A nanobody against a DUF4375 domain-containing protein

A helical glutamate lay at the heart of the site on this DUF4375 domain-containing protein, touched by all three binding loops (CDRs) of the starting nanobody. The structures and binding effects described here were computed, not measured.

Target: MSTHVDEIWNRALDLDSPAAATHPGDAALLTVLTFHGLVMDGGLLNAVELHMNDDVYPVDAVVDAYRFFGLEDAGGAIDNAVLELRERASDEDGEDDEDAAEERIDATYTLDDTDVEDALRVVLTNDPDAFAPLG

Starting nanobody: QVQLQESGGGLVQPGGSLRLSCAASGSFFGNLRMGWYRQAPGKQREQVATIYVSGLTKYADSVKGRFTISRDNAKNTVYLQMNSLKPEDTAVYYCNARLLTYRSKGSRSWGQGTQVTVSS

Numbering runs sequentially along each chain, without an antibody scheme. The glutamate was target Glu49. Changed residues always belong to the nanobody, and the partners they touched to the target. Each variant was built on, and compared with, the best design so far, called the template.

1. N31G removed the CDR1 side chain resting on Leu50, while L56I reshaped a CDR2 leucine lying against Met52 and Arg86. Predicted affinity was much lower, and no reliable binding arrangement emerged. Lost contact surface or altered branching could have been responsible.

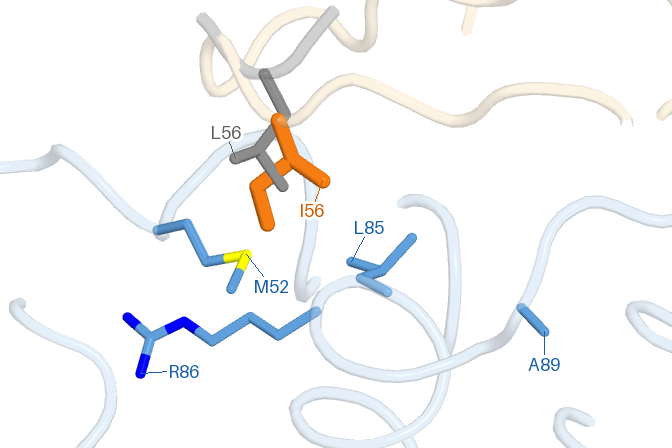
L56I beside Met52, Leu85, Arg86 and Ala89, with old side chains gray, new ones orange and target residues blue. These views use one predicted model apiece and draw its polar contacts as dashes; the discussion ignores those that don't recur across predictions.

2. L56W enlarged the same leucine. In CDR3, Y102I replaced a tyrosine whose backbone hydrogen-bonded to Asn46, and R103K an arginine that bonded to the Val39 backbone, touched Gly42 and paired with Asp106. The combination had far lower predicted affinity. With its placement uncertain, no single change could be blamed.

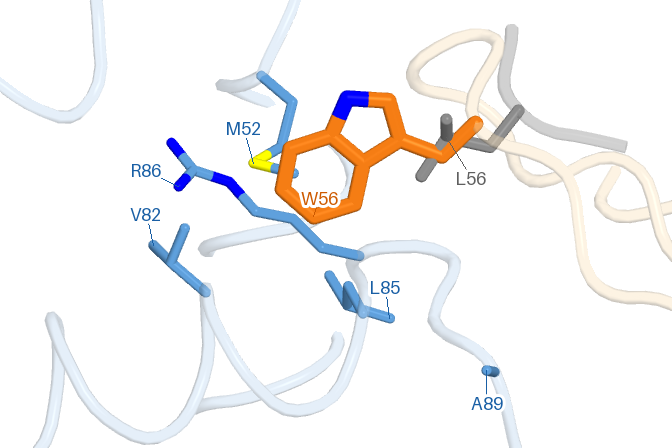
L56W near Met52, Leu85, Arg86 and Ala89.

3. T101N altered a CDR3 threonine that grazed Asp41, Gly42 and Leu50, while Y102L and R103Q replaced the residues contacting Asn46 and Asp106. Predicted affinity was lower, and the complex was poorly defined. Neutral glutamine could not retain a salt bridge, which may have contributed.

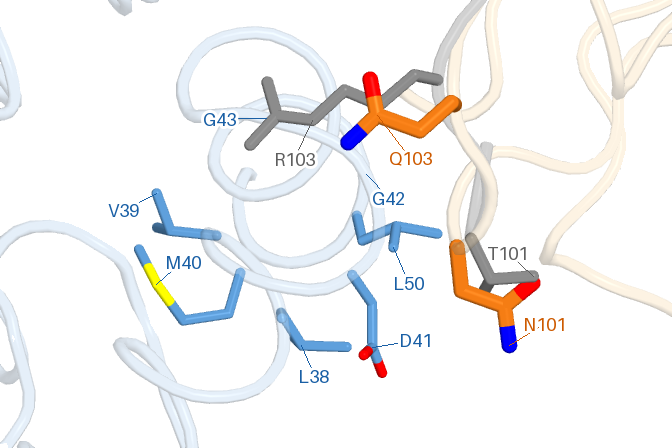
R103Q and T101N near Val39, Asp41, Gly42 and Leu50.

4. R33E reversed the charge of CDR1's salt-bridge partner for Glu49, joined by Y102F at the Asn46 contact and R103T at the Asp106 contact. The result was much lower predicted affinity, without a dependable pose. A carboxylate facing Glu49 would probably have been repelled.

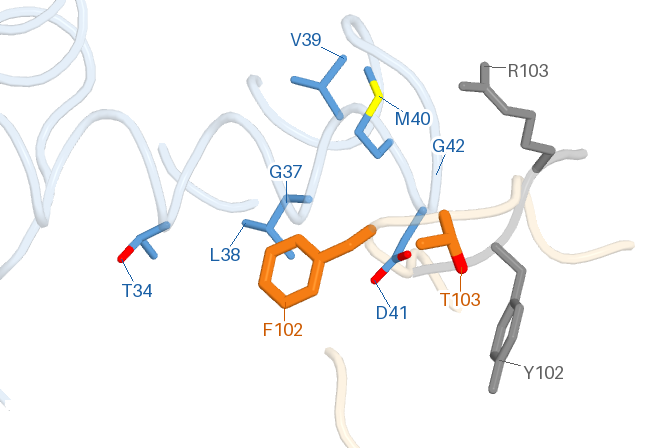
Y102F and R103T near Val39, Asp41 and Gly42, overlaid on the template's pose.

5. R33V and R103H replaced the arginines paired with Glu49 and Asp106, respectively. Predicted affinity fell far below the template's, and the nanobody found no clear position. Valine is uncharged and histidine mostly so, suggesting a loss of attraction to this acidic surface.

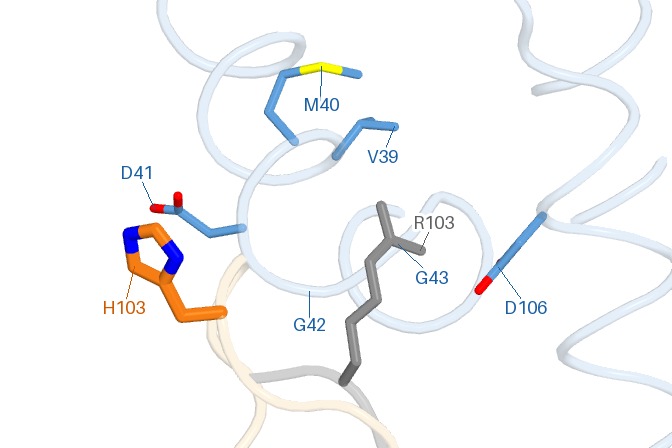
R103H near Val39, Gly42 and Asp106, overlaid on the template's pose.

6. N31D put an acid at the Leu50 contact, V53G removed a CDR2 side chain touching Glu49 and Leu50, and R103G removed the one reaching Asp106. Predicted affinity was far lower. No trustworthy structure resulted, though the shift toward negative charge offered a possible explanation.

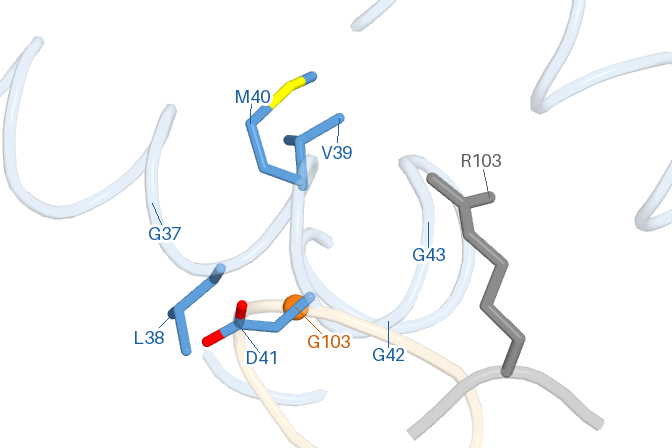
R103G near Val39, Asp41 and Gly42, overlaid on the template's pose.

7. L99D changed a CDR3 leucine with no lasting target contact, alongside Y102I at the Asn46 contact and R103K at the Val39 and Asp106 contacts. Predicted affinity was higher, and this variant became the template. Lys103 lay against Asp41 and Gly42, Ile102 only skimmed the surface, and the nanobody's Tyr52 gained contact with Leu85. Asp99 of the nanobody made no steady contact, so the interface did not readily explain the gain. Variant 2 had shared Y102I and R103K, suggesting that their effect depended on the accompanying changes.

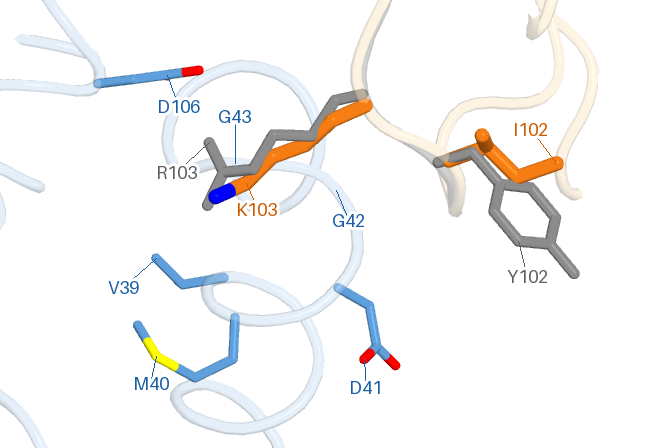
R103K and Y102I near Val39, Asp41, Gly42 and Asp106.

8. Y52L replaced a CDR2 ring that touched Glu49, Leu85, Arg88 and Ala89 and hydrogen-bonded to Glu98. With it came T101S, near Asp41, Gly42 and Leu50, and K105H, at a CDR3 salt bridge to target Asp99. Much lower affinity was predicted. Leu52 kept only Glu49, Ser101 lost Leu50, His105 merely brushed Asp99, and the nanobody's Arg33 lost a hydrogen bond to Asn46. Leucine probably covered too little of the surface that the ring had spanned.

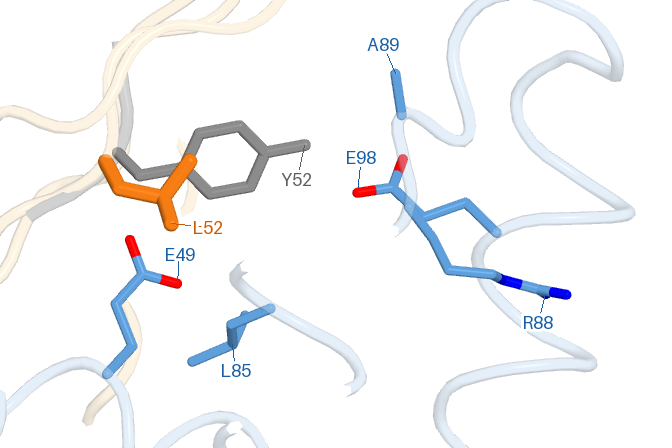
Y52L among Glu49, Leu85, Arg88, Ala89 and Glu98.

9. L100S shrank a CDR3 leucine seated on Asn46, Glu49 and Leu50. I102H changed a light contact with Asp41, Gly42 and Asn46, and R108H replaced CDR3's arginine partner for target Asp99. Predicted affinity was sharply lower, with no settled binding mode. Both nonpolar packing and an ion pair may have been lost.

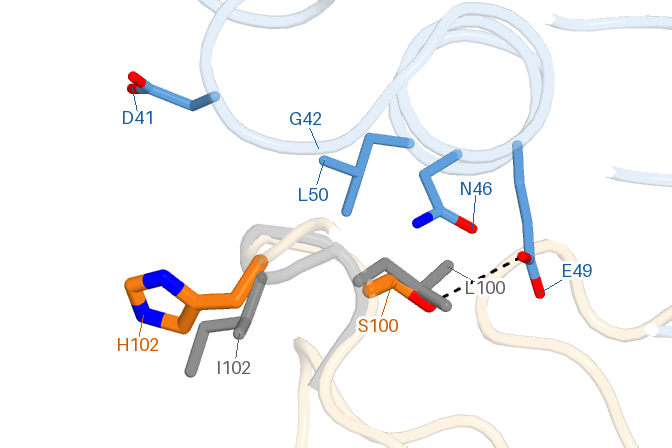
L100S and I102H near Asp41, Gly42, Asn46, Glu49 and Leu50.

10. N31F and L100D replaced residues touching Leu50, and R108H again altered the salt bridge to target Asp99. This variant's predicted affinity was also far lower. Its structure was unreliable, but burying an aspartate beside Glu49 would likely have been costly.

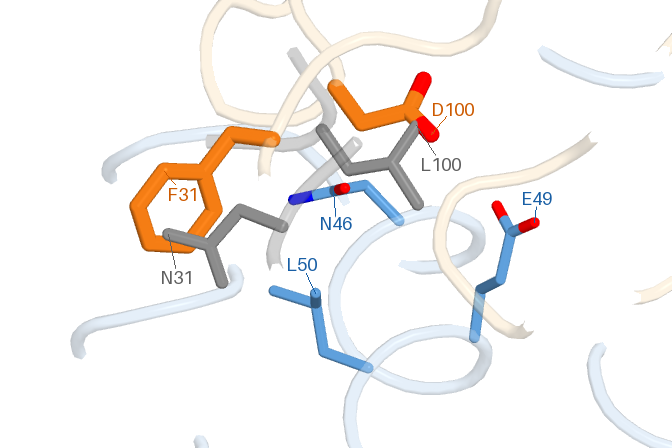
L100D and N31F near Asn46, Glu49 and Leu50.

11. L56R changed the leucine now touching Arg86 and Ala89, L100T the leucine over Asn46, Glu49 and Leu50, and T101R its lightly engaged neighbor. Predicted affinity dropped steeply, and no convincing complex formed. Added positive charge was evidently not enough, perhaps because it cost nonpolar contact and approached target Arg86.

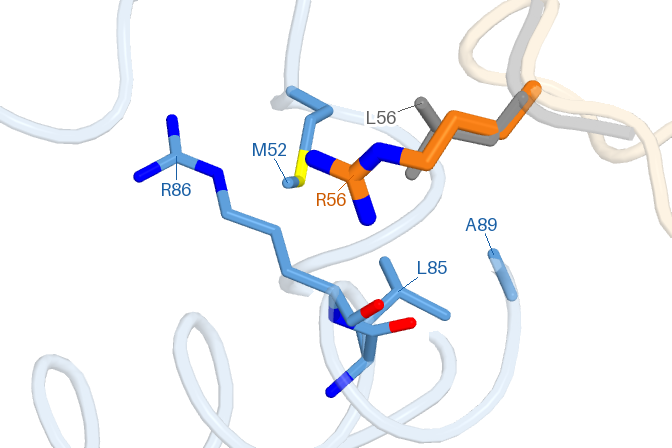
L56R near Met52, Leu85, Arg86 and Ala89, overlaid on the template's pose.

12. R33Q neutralized the arginine bonded to Asn46 and Glu49, L56I altered the contact with Arg86 and Ala89, and R108L removed the charge facing target Asp99. The prediction was for much lower affinity, with the orientation unresolved. Loss of the salt bridges was a plausible cause.

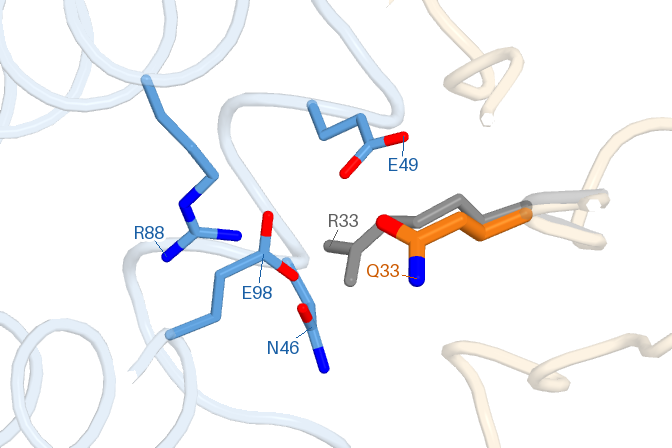
R33Q near Asn46, Glu49, Arg88 and Glu98, overlaid on the template's pose.

13. V53H enlarged the valine that touched Glu49 and Leu50 and bonded to Glu49 through its backbone, while R108K exchanged the base paired with target Asp99. Predicted affinity was far lower, and the geometry uncertain. Histidine may have crowded the helix, or lysine lacked arginine's reach.

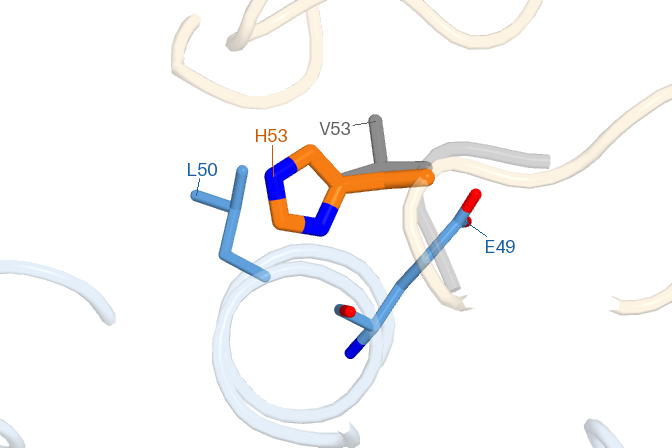
V53H beside Glu49 and Leu50.

14. Y52K and L100Y replaced the tyrosine and leucine flanking Glu49, and K103D reversed the charge next to Asp41 and Gly42. A large fall in predicted affinity followed, with no credible pose. Disrupted packing and repulsion from Asp41 were both possible reasons.

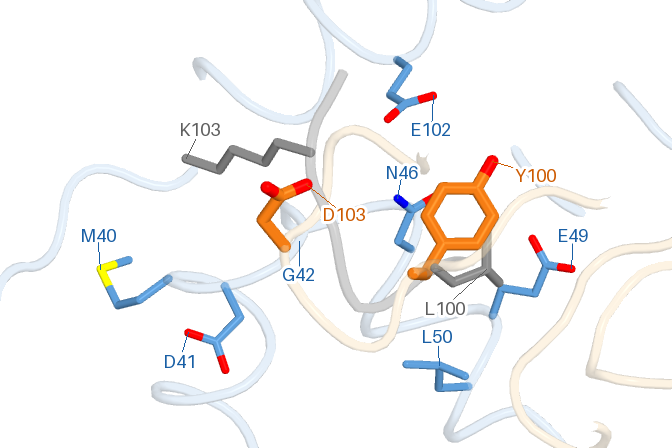
L100Y and K103D near Asp41, Gly42, Glu49 and Leu50, overlaid on the template's pose.

15. Three changes fell in CDR2: Y52F removed the hydroxyl from the residue bonded to Glu98, S54T added a methyl at the contact with Met52 and Asn53, and L56W enlarged the leucine on Arg86 and Ala89. Predicted affinity was far higher, making this the template. Trp56 spanned Met52, Leu85, Arg86 and Ala89, Phe52 retained Glu49, Leu85 and Ala89, and Thr54 kept serine's contacts. The nanobody's Arg108 now paired with Glu98, and its Lys58 bonded to the Arg88 backbone. Fuller coverage of the nonpolar patch probably helped, although no change was isolated and L56W had not rescued variant 2.

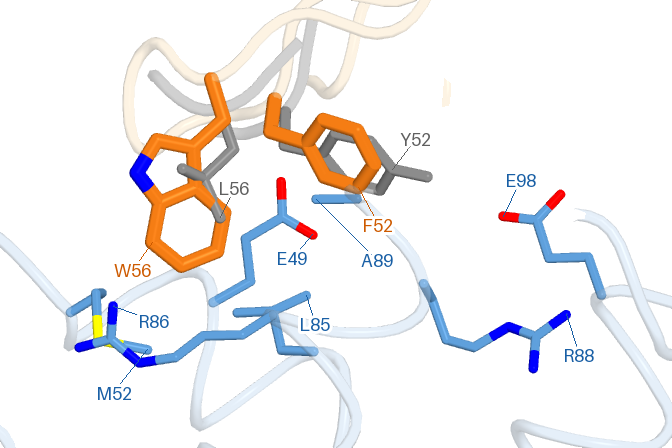
Y52F and L56W among Glu49, Met52, Leu85, Arg86 and Ala89.

16. K105P and S107G changed CDR3 residues that had no persistent target contact in this template. Higher affinity was predicted, and both were carried forward. Pro105 only grazed target Asp99 and Gly107 stayed clear, but the nanobody's Ser104 gained a hydrogen bond to that aspartate and Lys103 reached Gly43. Proline's rigidity and glycine's freedom may have favored a better-fitting loop shape.

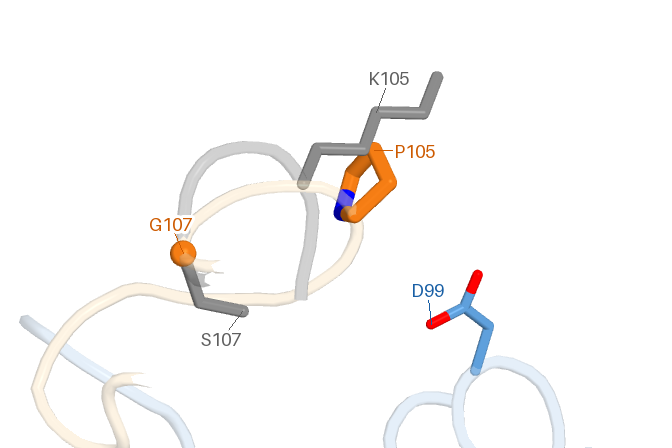
K105P and S107G, with target Asp99.

17. V53G removed the side chain on Glu49 and Leu50, and S104L replaced the serine that bonded to target Asp99 and touched Glu102. Predicted affinity was essentially unchanged, so the template stayed. Gly53 kept the backbone bond to Glu49, while Leu104 lost its hydrogen bond but lay against Asp99, Glu102 and Glu103. The nanobody's Arg33 lost a salt bridge to Glu98. Gains and losses may have cancelled, or the backbone may have mattered most at position 53.

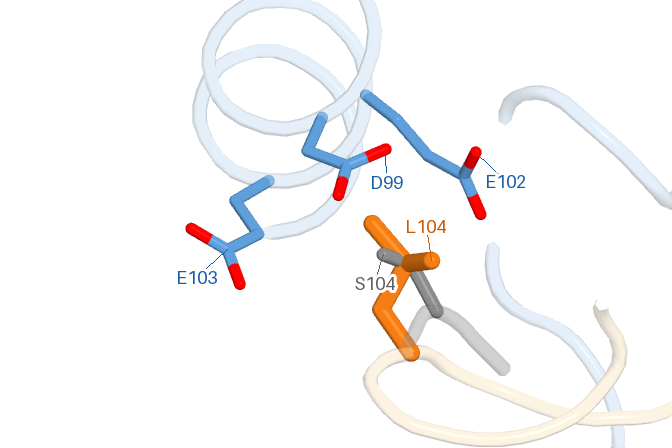
S104L beside Asp99, Glu102 and Glu103.

18. L100F enlarged the leucine on Asn46, Glu49 and Leu50. K103T replaced a lysine that touched Gly42 and Gly43 and bonded backbone to backbone with Asp41, and P105V replaced the proline near target Asp99. Predicted affinity was much lower, and the pose doubtful. Crowding, lost charge or a looser loop could each have contributed.

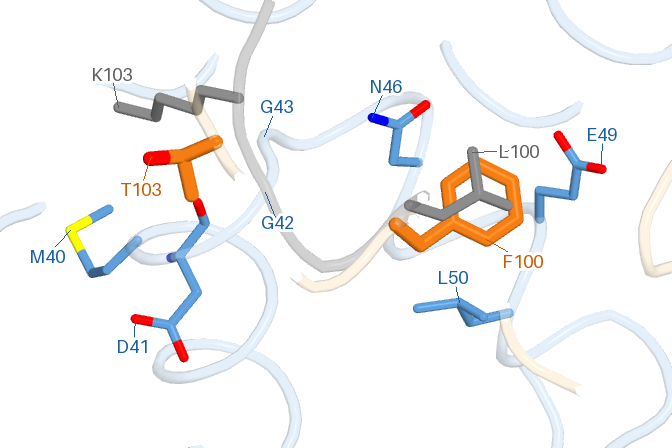
L100F and K103T near Asp41, Gly42, Glu49 and Leu50, overlaid on the template's pose.

Variant 16 was the best design, with a confidently modelled interface and far higher predicted affinity than the start. It carried Y52F, S54T, L56W, L99D, Y102I, R103K, K105P and S107G.

Final nanobody: QVQLQESGGGLVQPGGSLRLSCAASGSFFGNLRMGWYRQAPGKQREQVATIFVTGWTKYADSVKGRFTISRDNAKNTVYLQMNSLKPEDTAVYYCNARDLTIKSPGGRSWGQGTQVTVSS

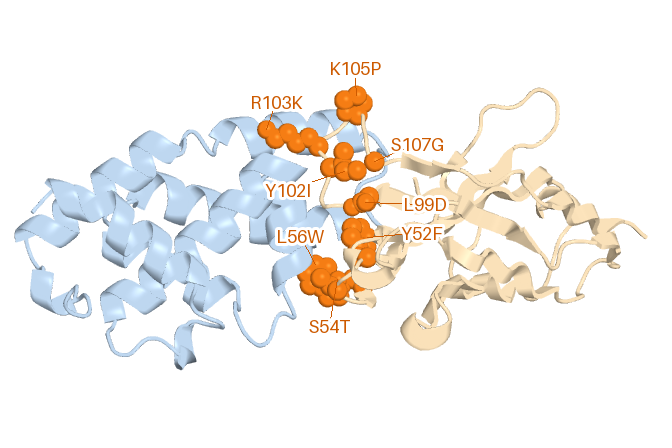
The final complex, target pale blue and nanobody pale orange, with changed side chains as orange spheres.

The predictions favored a binder that surrounded target Glu49 with Arg33 for charge pairing, Leu100 for packing and the backbone of residue 53 for hydrogen bonding. They favored aromatic side chains, Phe52 and Trp56, over the target's Met52, Leu85 and Ala89. In CDR3, the preferred design set Arg98 and Arg108 against the target's acidic Glu98, Asp99 and Glu102, placed Lys103 beside Asp41 and Gly42, and included proline and glycine at 105 and 107.

Because changes came in groups, these preferences remained inferences. The predictions argued against replacing Arg33, Leu100 or Arg108, losing the ring at 52 or the positive charge at 103, and placing acids opposite the target's own carboxylates.